User: What surface does this minibinder cover on its target, a histone acetyltransferase HPA2/related acetyltransferase from Hahella?

Target: MSCTIRKAKKEDFPVLRMLWQFYEYHNSYYTHEDIDHNGLFDIDDDYILATLEEKEECEVYLIISDQSVAGFLTIEPVEIRGKELLELADLFILPKYRSRGIASYAIKNMIFKEDKAWHISIYQGDTLALAFWKRIFHKLPFRSVGEISPPEVAGFYEFVVEAIAL

Starting binder: MDEEDKKKISRKRKRIVNNVIIGHAKYKYGASDEDAKKVAAILQELVNRGYSVELFLKNREELKEKLSKILTEEEAEDLLEDVYKALSQ

In silico complex, binder last:
Amino acid sequence: MSCTIRKAKKEDFPVLRMLWQFYEYHNSYYTHEDIDHNGLFDIDDDYILATLEEKEECEVYLIISDQSVAGFLTIEPVEIRGKELLELADLFILPKYRSRGIASYAIKNMIFKEDKAWHISIYQGDTLALAFWKRIFHKLPFRSVGEISPPEVAGFYEFVVEAIAL
Amino acid sequence: MDEEDKKKISRKRKRIVNNVIIGHAKYKYGASDEDAKKVAAILQELVNRGYSVELFLKNREELKEKLSKILTEEEAEDLLEDVYKALSQ
Repeated sequence: MSCTIRKAKKEDFPVLRMLWQFYEYHNSYYTHEDIDHNGLFDIDDDYILATLEEKEECEVYLIISDQSVAGFLTIEPVEIRGKELLELADLFILPKYRSRGIASYAIKNMIFKEDKAWHISIYQGDTLALAFWKRIFHKLPFRSVGEISPPEVAGFYEFVVEAIAL
Repeated sequence: MDEEDKKKISRKRKRIVNNVIIGHAKYKYGASDEDAKKVAAILQELVNRGYSVELFLKNREELKEKLSKILTEEEAEDLLEDVYKALSQ
């Protein structure tokens, strides 16, 4: 299995736009958002384009498995209890690539580069994501995992995790 | 926000709250797409400041005044009660 993670570029917009539509489809289970007359969720294409042009603080990465796009993730700076941290925010893997350790590899590759704290948020209605992250917290060698209670944003479970360089 | 209370909140968290509020306004109050987005934008100001019970209570009357321009006063009050319940979990 060959897995790489690379920063998305502006020419990746067509594939990323569709990955984000699939991601939003999953989110619609708990957001109840509607599609438009063309069958599309409002994912804010202009923001995604601006991010790909490095005009926003959010960074988008593609996850590549055996030369095929498997998913994407985002990271961005956030403020937690008065301190600036990075959040690994969005994480979406196409169904074909799930349960193969690809999400775990992506998290490890992005987070365990240096000794630093990260923020993780999980919408309380997203029980699958919660189960996934609880498994990740046990599986990967975080120095600490601390729940932020109350959360900075109501409706979420929020965690600050301390990663070590591997 | 005259005291520089804004916080860096991830796009993920802002969008999910925004979309949940839009769906709530459309489902519960029959709001149009446009009006539901305006309702969500008003509450997004609170999210940008941390979305806490303390901030909510401090700003409740202002939020009600703004929401009542879009919803009925009864609907605005009902929405604010739902927000309070969510914050108080």

Expert: A largely acidic one, including target E24, E33, D34, E57, E84, E87 and E158, with hydrophobic spots at Y30, Y123, V153 and F156. All structures and outcomes here are computed, not measured. Each mutant of the binder is compared with the reference, the best design so far.

User: Good or bad for binding: K to Y at position 8, R to Q at 13 and Y to L at 51?

Expert: Very bad, by prediction. Binder K8 loses its salt bridges to target E57 and E84, and R13 those to E87 and E158, while L51 no longer reaches target A154. The lost charge pairs are a likely cause.

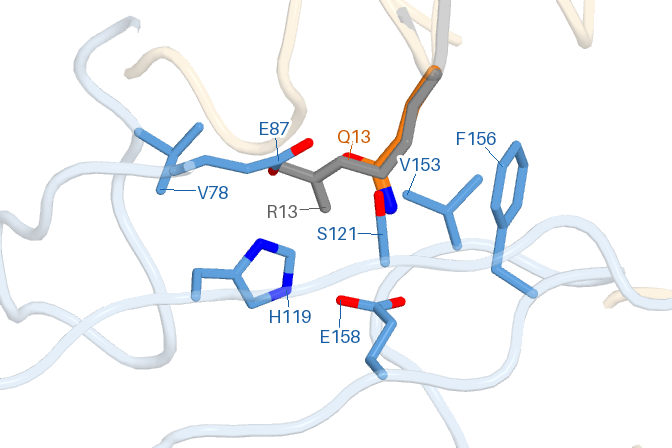
R to Q at 13 near target E87 and E158, with old side chains gray, new ones orange and target residues blue. Dashes in these pictures mark polar contacts in a single prediction; the text counts only contacts that most of the models share.

User: Say whether G to S at position 23 raises predicted binding.

Expert: It does. Glycine only grazes target T31, whereas serine hydrogen-bonds to the backbone of T31, H32 and E33 and rests against H32. A small hydroxyl seems well suited to this exposed backbone. This mutant becomes the reference.

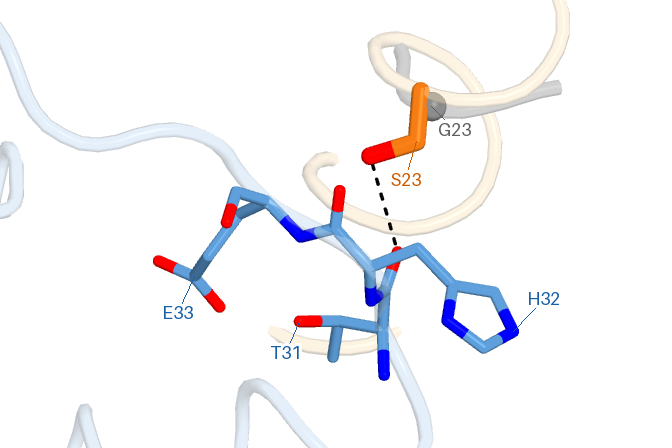
G to S at 23 beside target T31, H32 and E33.

User: Do K to Q at position 6, S to T at 10 and R to Q at 15 strengthen or weaken the complex?

Expert: They weaken it in the model. Binder position 6 hardly touches the target either way, and T10 keeps the hydrogen bond to target E87 while adding packing. Suspicion falls on Q15, which lacks arginine's salt bridge to target E24 and its contacts with I43 and the D42 backbone.

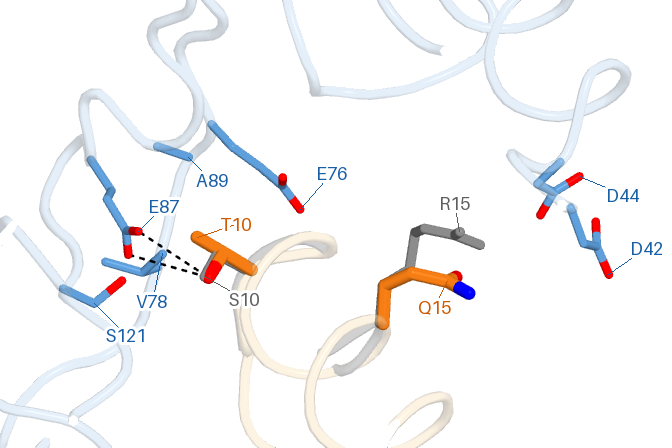
S to T at 10 and R to Q at 15, with target D42, E76 and E87.

User: Is R to Y at position 11, with R to A at 13 and S to V at 23, an upgrade?

Expert: No, a predicted downgrade. Binder Y11 still lies against target Y47, but A13 cannot pair with E87 or E158, and V23 has no hydroxyl for the target backbone. Either loss could matter.

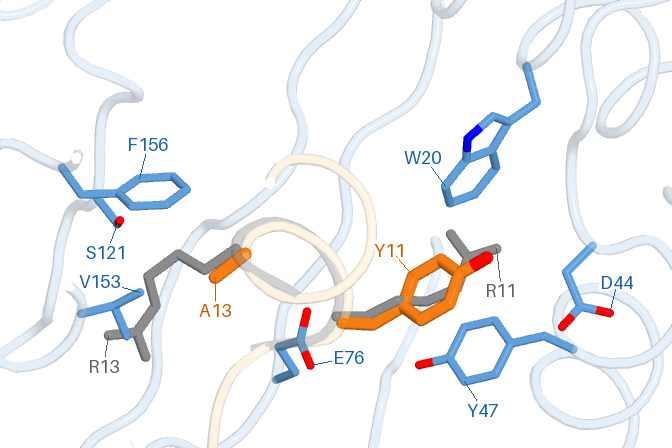
R to A at 13 and R to Y at 11, with target Y47, E76 and F156.

User: Are K to Q at position 8, R to T at 13 and R to Q at 15 deleterious?

Expert: Yes, they are expected to be. Binder Q8 still hydrogen-bonds to target E57, and T13 touches V153 and F156, but all three positions lose their salt bridges. Neutral polar groups appear to be poor substitutes here.

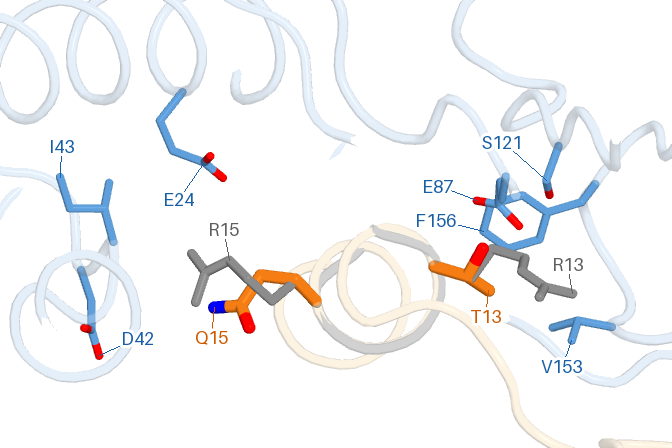
R to T at 13 and R to Q at 15, with target E24, E87 and F156.

User: Good or bad: S to H at position 10, R to Y at 15, I to Y at 16 and N to Y at 19?

Expert: Very bad in the prediction, which finds no reliable placement. The original residues hydrogen-bond to target E87 and E33, pair with E24, and nestle against Y30, Y123 and F156. Four rings may be too bulky.

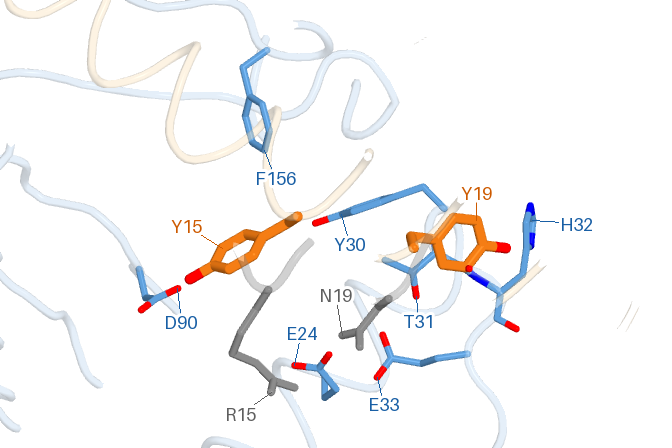
R to Y at 15 and N to Y at 19, overlaid on the reference pose near target E24 and E33.

User: Say whether K to E at position 8, N to D at 19 and V to N at 20 raise binding.

Expert: They don't; predicted binding falls sharply. Binder E8 now faces target E57 and E84, and D19 faces E24 and E33, so repulsion probably replaces attraction. N20 trades packing on target T31 for a hydrogen bond to Y123.

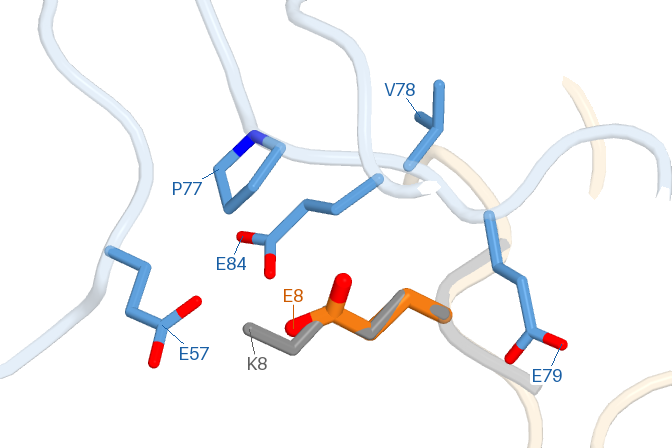
K to E at 8 beside target E57 and E84.

User: Do I to E at position 9, R to Q at 11 and K to R at 37 strengthen or weaken the complex?

Expert: They weaken it greatly in the model, leaving the pose uncertain. In the reference, binder I9 leans on target V153, R11 reaches I43 and Y47, and K37 brushes D42. Turning a hydrophobic contact into another acid may be responsible.

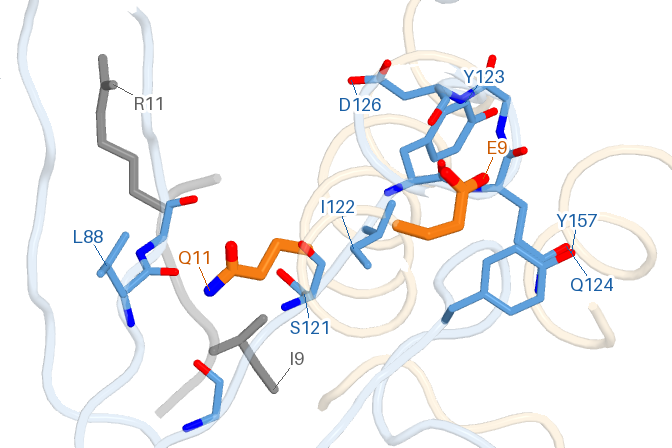
R to Q at 11 and I to E at 9, overlaid on the reference pose with target A89, S121 and Y123.

User: Is K to A at position 7, with R to Q at 13, K to L at 26 and K to S at 37, an upgrade?

Expert: No, a steep predicted downgrade, with no dependable pose. Four positive charges go, including the partners of target E152, E87, E158 and D34, which plausibly drains the attraction.

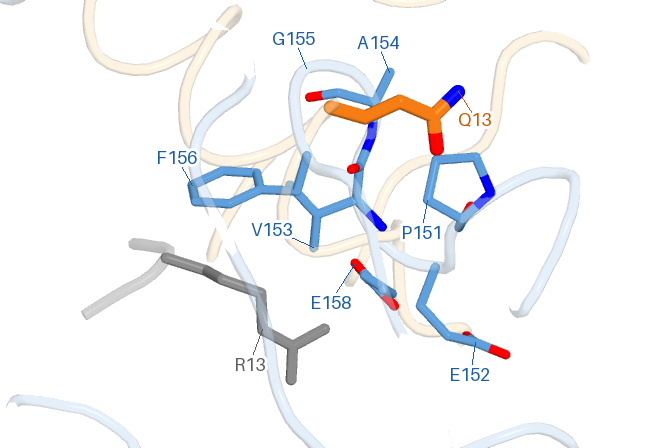
R to Q at 13, overlaid on the reference pose near target V153, F156 and E158.

User: Are I to G at position 9, R to L at 15, I to S at 16 and N to Q at 19 deleterious?

Expert: Yes, severely, by prediction; the binder finds no convincing position. Shrinking both isoleucines presumably strips packing from target V153, Y30, Y123 and F156, and leucine cannot pair with E24.

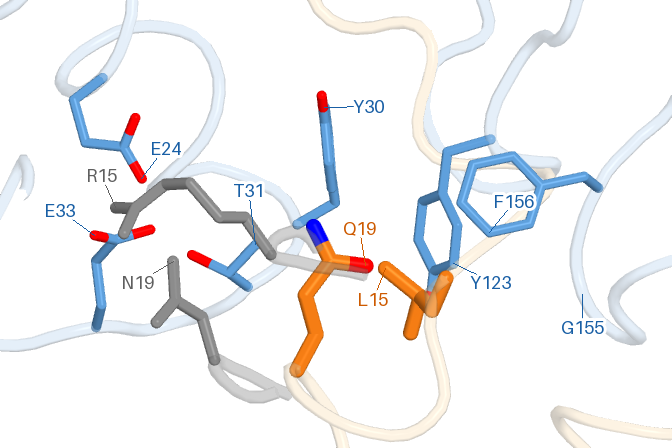
N to Q at 19 and R to L at 15, overlaid on the reference pose near target E24, T31 and E33.

User: Good or bad: V to I at position 17, K to D at 26 and Y to F at 51?

Expert: Very bad, as computed, and the pose is unresolved. The mutations at 17 and 51, near target V153, are conservative. The likelier cause is binder D26, an acid where lysine pairs with target D34.

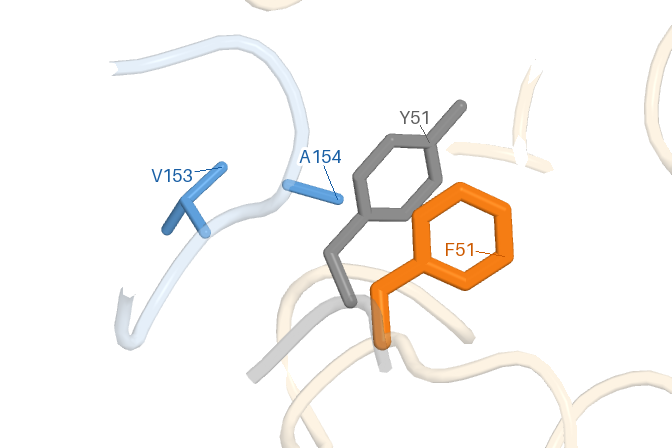
Y to F at 51, overlaid on the reference pose beside target V153 and A154.

User: Say whether S to T at position 52 raises binding.

Expert: It doesn't; predicted binding is about flat. Serine makes no lasting contact and threonine only skims target P151 and E152. Binder Y51 adds a backbone hydrogen bond to E152, without evident benefit. The reference stays.

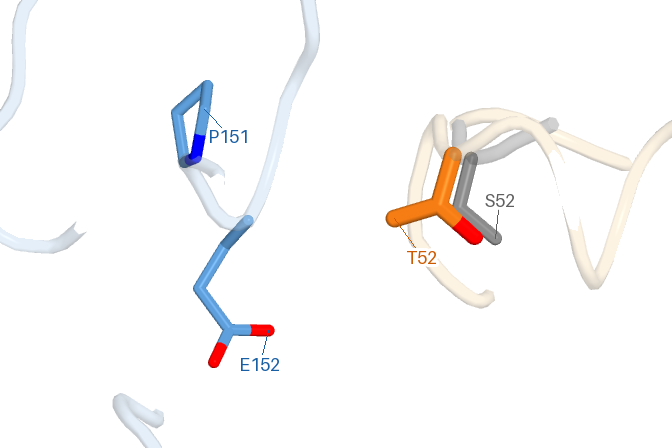
S to T at 52 near target P151 and E152.

User: Does K to E at position 26 strengthen or weaken the complex?

Expert: It weakens it drastically in the model, with no trustworthy pose. This mutation stands alone, so the position itself matters. Reversing the charge probably turns the salt bridge with target D34 into repulsion.

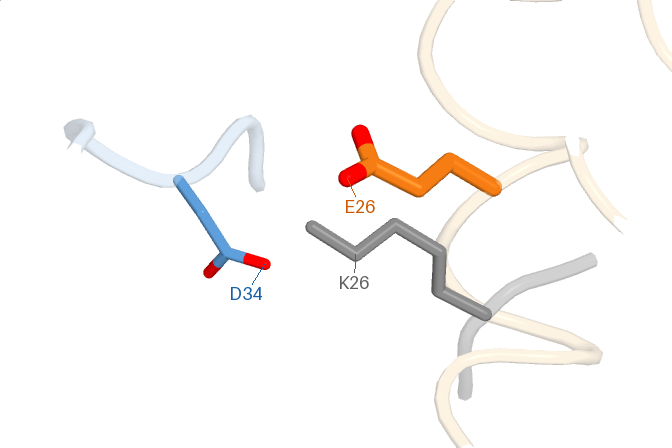
K to E at 26, overlaid on the reference pose beside target D34.

User: Is A to S at position 25 an upgrade?

Expert: No, more of a predicted sidegrade. Neither side chain keeps in contact with the target, and the mutation is not retained.

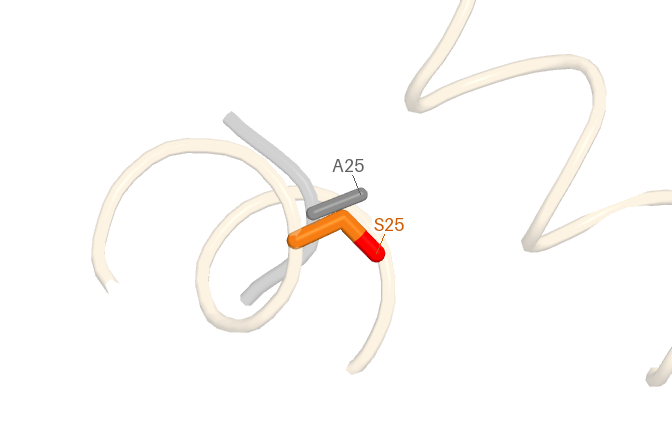
A to S at 25, with no target residue close enough to draw.

User: Are K to A at position 8, I to M at 16 and V to H at 17 deleterious?

Expert: Yes, strongly so in the prediction. Binder M16 extends its packing to target N27 and T31, and H17 meets V153, but A8 forfeits the salt bridges to E57 and E84, and I9 slips off V153. Those losses may outweigh the gains.

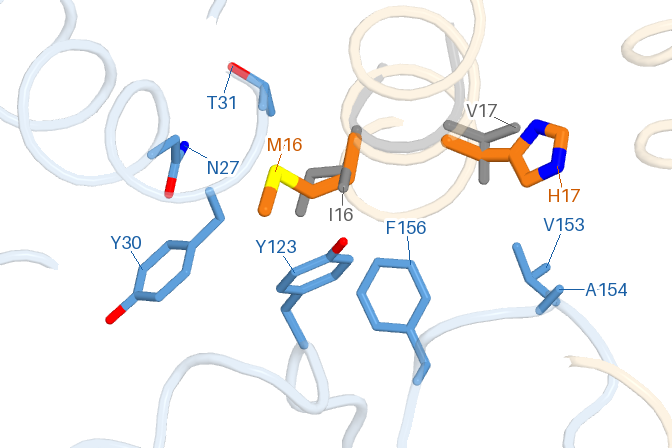
I to M at 16 and V to H at 17, with target N27, Y30, V153 and F156.

User: Good or bad: R to G at position 11, Y to F at 51, A to V at 86 and L to V at 87?

Expert: Good, by prediction, and this is the new reference. Binder F51 keeps its hold on target V153 and A154 and adds a backbone hydrogen bond to E152, while V86 joins position 87 against A154. G11 gives up target I43 and Y47 but keeps its backbone bond to E76, so that arginine looks dispensable. Binder R15 shifts to target W20 and D90. No single mutation can be credited.

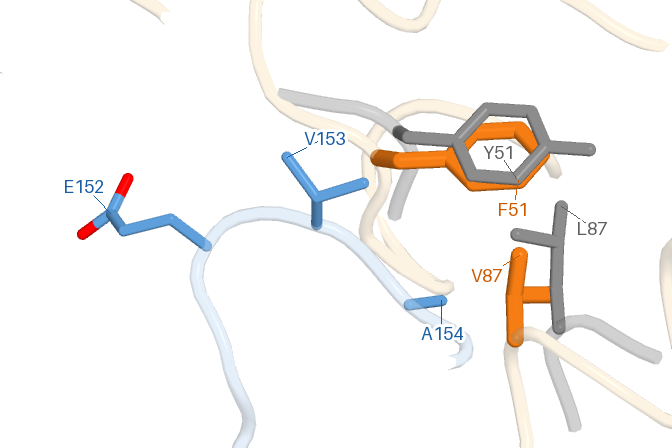
Y to F at 51 and L to V at 87, with target E152, V153 and A154.

User: Say whether D to T at position 33, R to V at 49 and L to M at 55 raise binding.

Expert: They do in the model, and all three are kept. None of these binder positions steadily touches the target, before or after. Binder N19 gains packing on target E33 and V20 loses it on Y123, so contacts don't explain the gain.

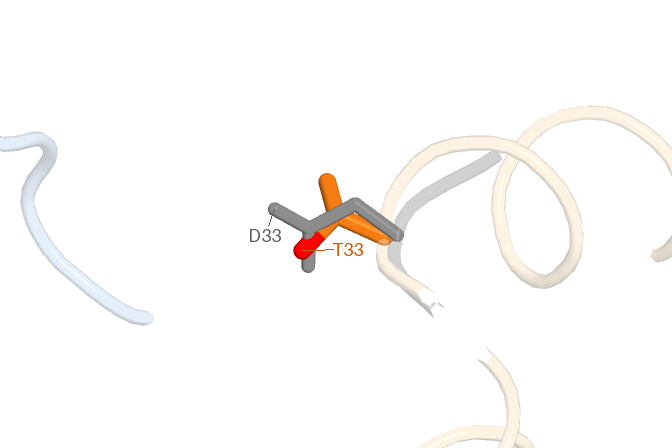
D to T at 33, with no target residue close enough to draw.

User: Which design comes out best, and what does this target want?

Expert: That latest mutant, predicted to bind far better than the start, with a confidently modelled interface. It carries G11, S23, T33, V49, F51, M55, V86 and V87.

Final binder: MDEEDKKKISGKRKRIVNNVIISHAKYKYGASTEDAKKVAAILQELVNVGFSVEMFLKNREELKEKLSKILTEEEAEDLLEDVYKVVSQ

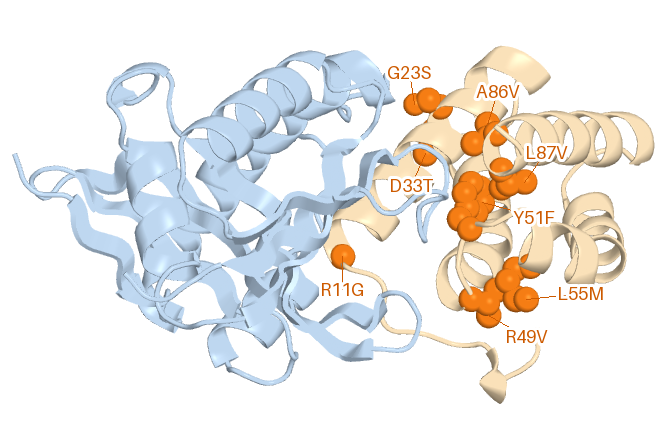
The final complex, target pale blue and binder pale orange, with side chains that differ from the start as orange spheres.

The predictions favor positive side chains facing the target's acids: binder K7 at target E152, K8 at E57 and E84, R13 at E87 and E158, R15 at D90, K26 at D34 and K37 at D42. They favor a small hydroxyl at binder position 23 for the target backbone around T31 and H32. Only positions 23 and 26 have clear effects in isolation; the rest is inferred from grouped mutations and contacts.

They also favor hydrophobic binder residues: I16 against target Y30, Y123 and F156, and I9, F51, V86 and V87 around V153 and A154. Binder S10 and N19 supply hydrogen bonds to target E87 and E33, and position 11 needs only its backbone. The things to avoid are acids facing acids, most clearly at binder position 26, stripping charge from 8, 13 or 15, and crowding 10, 15, 16 and 19 with rings all at once.